The target is the RNA polymerase sigma factor 70 region 4 type 2 domain-containing protein from Thermoprotei, possibly a single domain of it: MAVMLKLPKRMEEALLAVYGDGKRESEVAKELGVSKQAVSKFVREGRARLTEIFLEVTEVLHADLVRINLSKGYAIIKPRQLRVKAYVFYVPGSGPRVLFEGDIRCSEEARTLCREVVKAVKAWGLIKACSGVDDEEGIIRCVIKLLEE

The starting design is a 74-residue minibinder: MLPFNFKKFDYKEIVKTEEGRKKFLDKLEEAFTDLEDYGHEMDKEELEEQEKKVLDLARKYQEELRRWRRRKRR

Backbone model:
């Protein structure tokens, strides 16, 4: 699953630099050693690929799509056979990770998942709205509340 | 309210080829990006209605892709 659902490296780098770090495409072009036009293409194609990735996760989980936010790297889905929503975060280098609505204990079986989700939250710039929180569970809960607005 | 182009799509033809799927995904991405870029110019009800229309496009595509995949199974 994860191997087929990862962005090409340059597309991922361009997306995160633009949306996560707030960089202009000309700045990203300098950093990546390519033209501004190439960065624009990586961003556009990266968004299309990310859309496809979230749709595939939605299908695999037999869910209805509730929301996609491409500039923040997440989707919200509703598995048809469950009473809860699920939050899908694109994790740099790893691909999508799924967090089901409900209590999560990061110090137990969900330790790796929590670390990956926090990595995504930081990479996409979502953590800025949750800056007063310093533990993984708290960060995740704060971000999920933000996504549900 | 921003106008979104919700042209009638021939999902049966779209899902049959890699090129058709890629072209549709490009359009779907553009629609989601438009919601992100122009959503602040809509009130909450307008934004929800436009989002539902874009989500319906994604749902119809997925339904037809699922049907096509079943027909291709040997």

The site on the target combines a helical face (R47, A48, T51, E52, L55, E56, T58, E59), a strand running from L65 to N69, and loop residues L70, S71 and R80. The binder meets it with its second and third helices. All structures and binding effects described here are predicted by computation, not measured. Each candidate is built on and compared with the reference, the best design up to that point.

## Candidate 1: K8→D

K8→D ranks lower than the starting design, which remains the reference. Position 8 lies in a binder loop, and neither side chain keeps a steady contact with the target. The interface offers no explanation for the cost of this charge reversal.

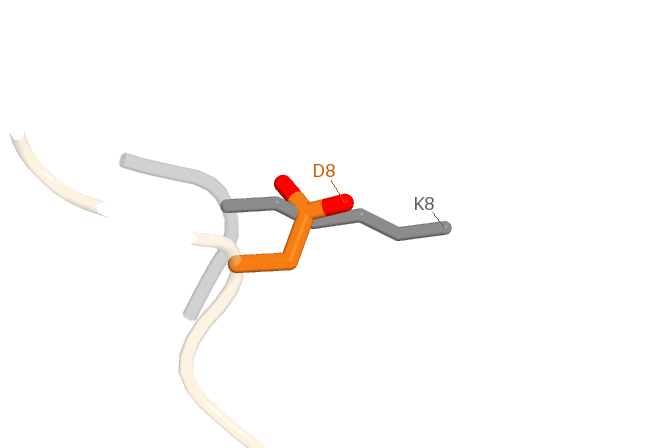
K8→D, with no target residue near enough to draw; in the close-ups, old side chains are gray, new ones orange and target residues blue. The close-ups each come from a single predicted structure, whose polar contacts are dashed; some don't hold up in repeat predictions, and the text doesn't count them.

## Candidate 2: R69→A

R69→A is predicted to weaken binding greatly and is dropped. From the binder's third helix, R69 forms a salt bridge with target E56, which alanine has neither the reach nor the charge to keep. Binder Y61 also loses touch with target L55, so the cost probably reflects both the missing charge pair and looser packing nearby.

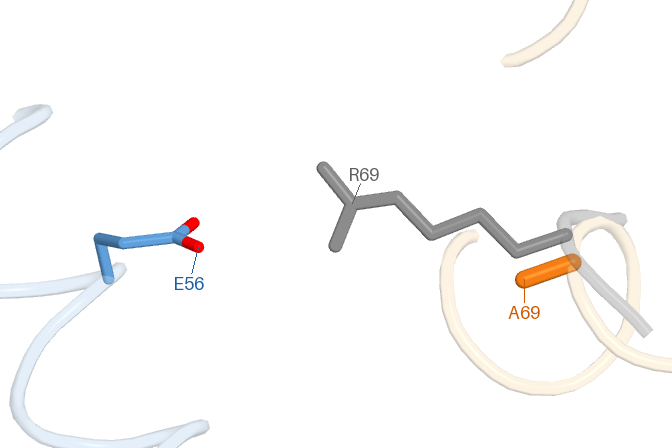
R69→A, shown with target E56.

## Candidate 3: R66→Y

With R66→Y, the design ranks far lower, and the reference stands. R66, in the third helix, forms a salt bridge with target E59 while lying near the like-charged target R80. Tyrosine still rests against E59, and binder R69 picks up a salt bridge to that residue. The rigid ring may fit poorly here, though the contacts do not account for so large a drop.

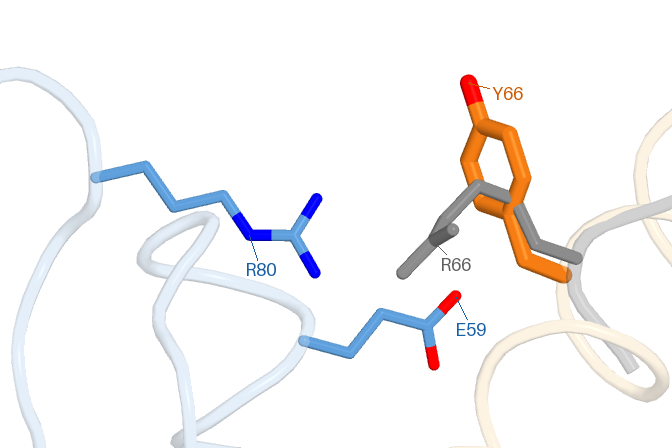
R66→Y, shown with target E59 and R80.

## Candidate 4: D26→A

D26→A is computed to be favorable and becomes the new reference. This second-helix position only grazes target A48, both before and after the change. With no contact gained, one possible reason is alanine's greater preference for helices.

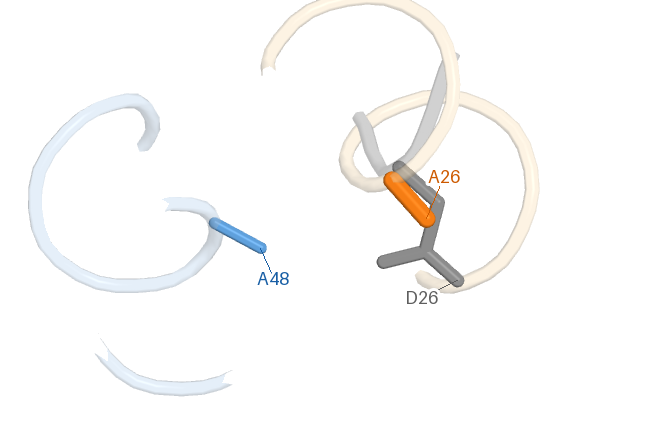
D26→A, shown with target A48.

## Candidate 5: L2→F and E29→A

Together, L2→F and E29→A are predicted to strengthen binding, and both are carried forward. Binder position 2, in a loop, has no stable target contact in either form. In the second helix, A29 gives up the glutamate's salt bridge to target R47 but still sits against R47 and A48, while binder F32 gains contact with target L70. A smaller side chain may let the helix settle more snugly, but neither change can be credited alone.

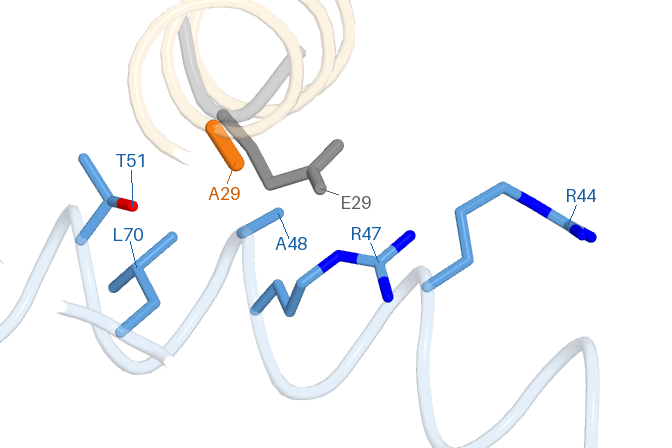
E29→A, shown with target R44, R47, A48, T51 and L70.

## Candidate 6: R66→E

R66→E leaves the ranking essentially unchanged and is not adopted. The binder's salt bridge to target E59 gives way to two neighboring negative charges, although the side chains still touch, and the repulsion from target R80 disappears. Tolerance of this reversal suggests that the salt bridge contributes little overall.

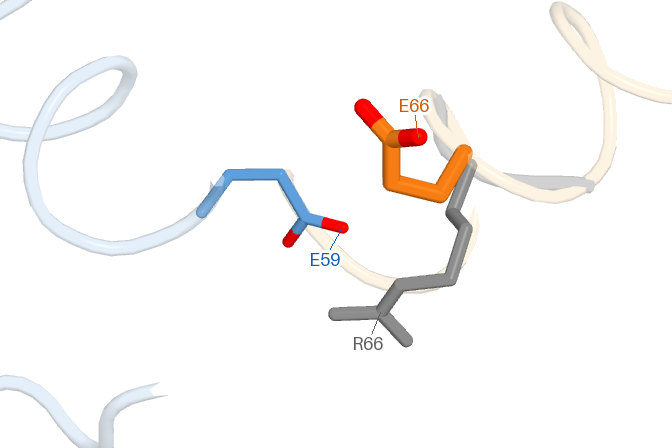
R66→E, shown with target E59.

## Candidate 7: F32→V and A58→M

The combination of F32→V and A58→M is computed to be unfavorable and is set aside. Binder F32 spans target T51, I68 and L70; valine keeps I68 and L70 but loses T51, as does binder L28. In the third helix, M58 reaches target L55 and I68, where alanine only skimmed L55 and L65.

Binder E30 gains a salt bridge to target R47, and binder Q62 gains hydrogen bonds to target T58 and E59. These apparently do not compensate for poorer cover of T51 or possible crowding by methionine.

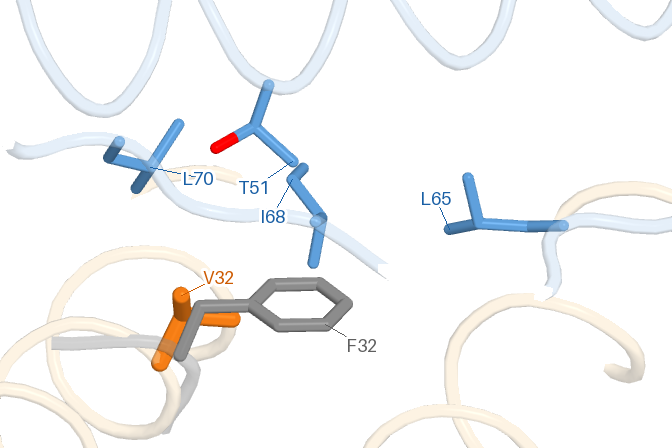
F32→V, shown with target T51, L65, I68 and L70.

## Candidate 8: F32→L and Q62→F

Pairing F32→L with Q62→F ranks far lower, so neither is kept. Like valine, leucine at binder position 32 holds target I68 and L70 but misses T51. In the third helix, F62 loses glutamine's hydrogen bond to the backbone of target L55 and lies against L55, E56 and E59. A nonpolar ring beside acidic side chains is plausibly costly, though its effect cannot be separated from the loss of F32.

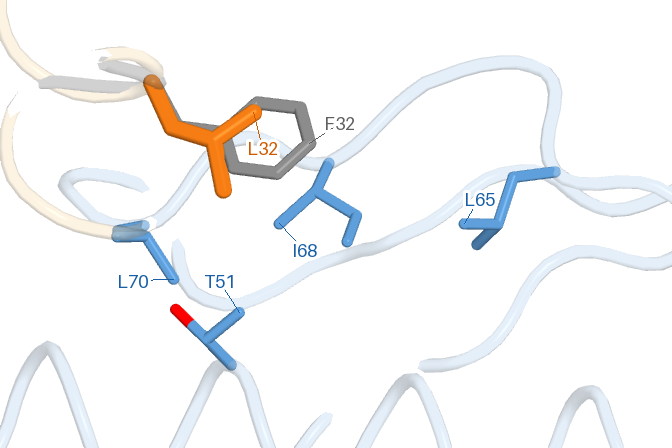
F32→L, shown with target T51, L65, I68 and L70.

## Candidate 9: A58→S

A58→S is computed to be neutral, and the reference retains alanine. Both residues make only glancing contact with target L55 and L65. Serine is probably small enough to fit without disturbing these nonpolar neighbors.

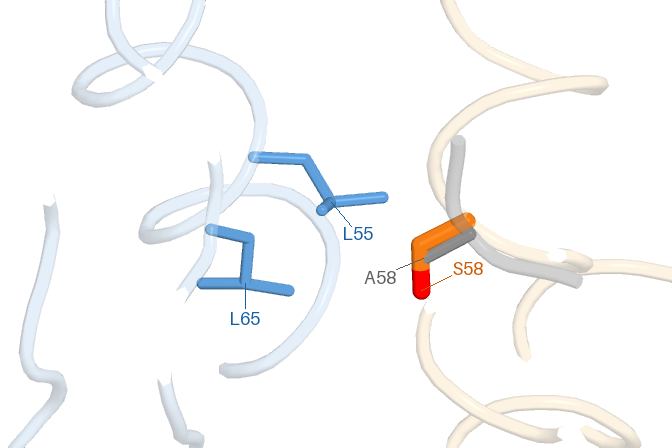
A58→S, shown with target L55 and L65.

## Candidate 10: A26→R and W68→Y

The candidate carrying A26→R and W68→Y ranks level with the reference, which stays in place. Binder R26 reaches target E45 and forms a salt bridge, but it also approaches the positive target R44, and binder A29 loses contact with target A48. These effects may cancel. Position 68, in the binder's third helix, has no lasting target contact with either ring.

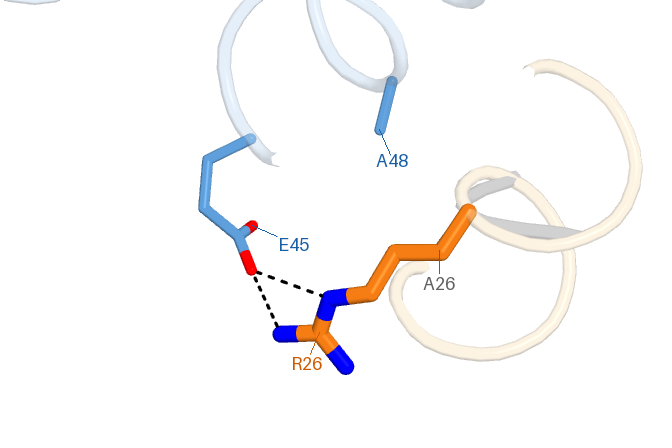
A26→R, shown with target E45 and A48.

## Candidate 11: R66→V

R66→V makes no appreciable difference to predicted binding and is not retained. Valine touches target E59 with neither the salt bridge nor the repulsion from target R80. Since glutamate is also tolerated, the earlier penalty for tyrosine more likely concerns its bulk or shape than the lost charge, although it arose on a different reference.

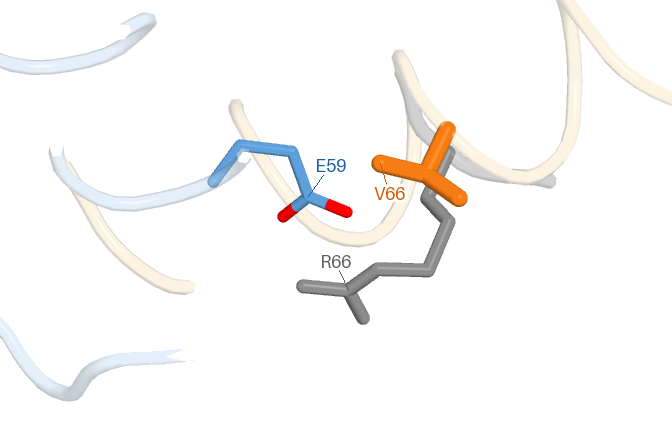
R66→V, shown with target E59.

## Candidate 12: L25→E and Y61→L

L25→E with Y61→L is predicted to weaken binding, and both are discarded. In the second helix, binder L25 lies against target E52, so glutamate there brings like charges together. In the third, L61 scarcely reaches target L55, which tyrosine contacts well. Binder L28 also loses target T51, and the salt bridge from binder R69 to target E56 breaks. Repulsion and reduced packing could both contribute.

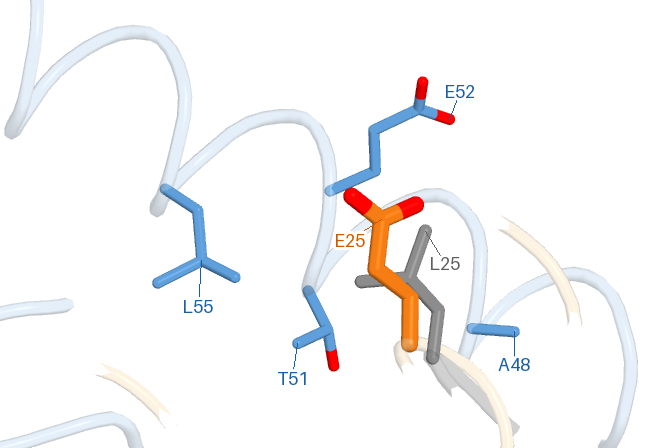
L25→E, shown with target A48, T51, E52 and L55.

## Candidate 13: E36→H and L55→F

Introducing E36→H and L55→F lowers the ranking, leaving the reference as it is. From the second helix, binder E36 contacts target N69 and L70 and hydrogen-bonds to S71 and to the backbone of L70 and S71. Histidine merely brushes N69 and S71.

In the third helix, binder F55 extends the leucine's contact with target L65 and V66 to R67, and the salt bridge from binder E51 to R67 is lost. Binder F32 also shifts from target L70 to L65. The larger ring may crowd the strand, but either change could be responsible.

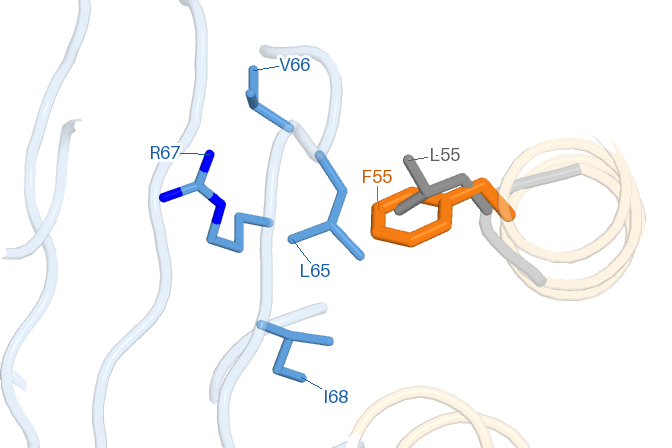
Binder L55→F, shown with target L65, V66, R67 and I68.

## Candidate 14: L55→N

Binder L55→N ranks about the same as the reference and is not taken up. Asparagine stays against target L65 and hydrogen-bonds to the backbone of L65 and V66. Binder F32 gains contact with L65, while binder A58 takes over from Y61 against target L55. An amide suits exposed strand backbone, which may offset the lost nonpolar contact.

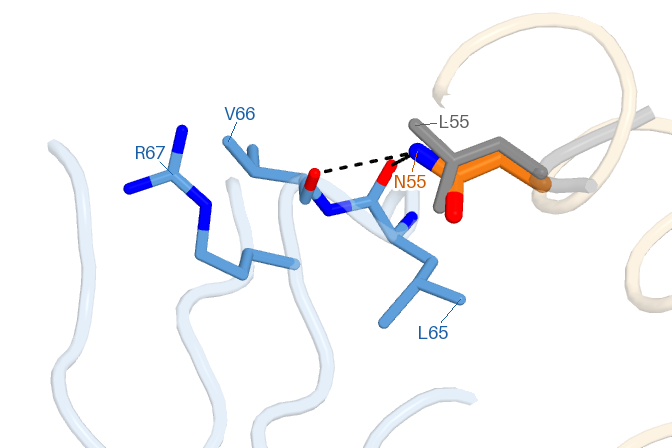
Binder L55→N, shown with target L65, V66 and R67.

## Candidate 15: A26→D and Q50→M

A26→D together with Q50→M is computed to be neutral, so the reference holds. The restored aspartate now forms a salt bridge with target R44, while binder T33 loses its hydrogen bond to target R47. Binder position 50, in the third helix, has no steady contact either way. The earlier advantage of alanine may depend on its surroundings, or be masked here by M50.

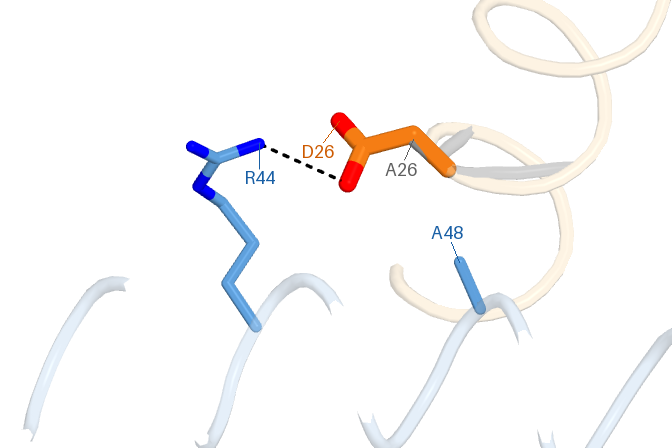
A26→D, shown with target R44 and A48.

## Candidate 16: E36→S

E36→S has little effect on predicted binding and is not adopted. Serine loses the hydrogen bonds to target L70 and S71 and only grazes N69 and S71. Those bonds therefore seem dispensable, which suggests that the penalty in candidate 13 comes from F55 or from histidine itself.

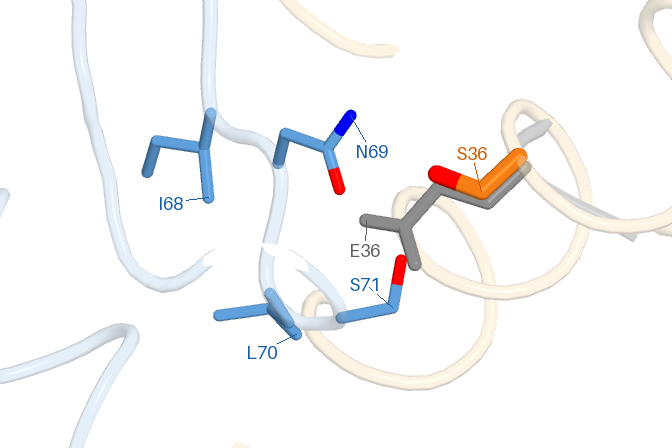
E36→S, shown with target I68, N69, L70 and S71.

## The resulting design

The best design overall is candidate 5, which carries L2→F, D26→A and E29→A: MFPFNFKKFDYKEIVKTEEGRKKFLAKLAEAFTDLEDYGHEMDKEELEEQEKKVLDLARKYQEELRRWRRRKRR

It ranks far higher than the starting design, and its interface is predicted with confidence.

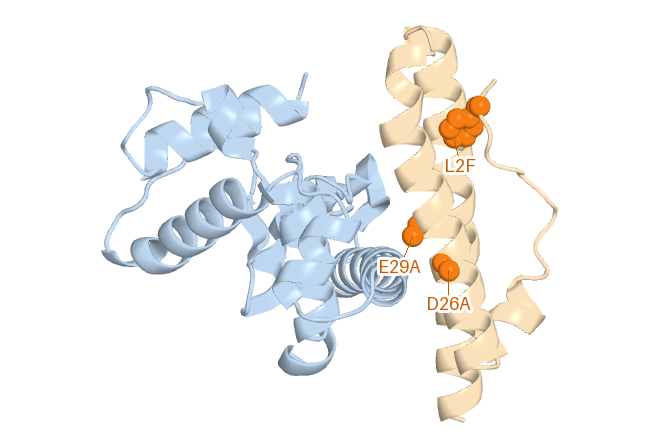
The whole final complex, with the target in pale blue, the binder in pale orange and side chains that differ from the start as orange spheres.

## What the predictions favor

The clearest preference is for arginine at binder position 69, opposite target E56. Paired changes also support keeping F32 across target T51, I68 and L70, nonpolar L25 beside target E52, and aromatic Y61 and hydrogen-bonding Q62 at target L55. Alanine at binder positions 26 and 29 suits the surface around target R47 and A48, although position 26 can accept charge and A29 appears only alongside F2.

Other binder positions allow more variety: leucine or asparagine at 55, alanine or serine at 58, glutamate or serine at 36, and arginine, glutamate or valine at 66. The predictions argue against tyrosine at 66 and aspartate at 8. Less certainly, they disfavor shrinking F32 or Y61, placing an acid at 25, histidine at 36, or bulky nonpolar side chains at 55, 58 or 62. No candidate that adds a salt bridge or hydrogen bond ranks higher, so preserving the packing and the R69 charge pair appears to matter more than adding polar contacts.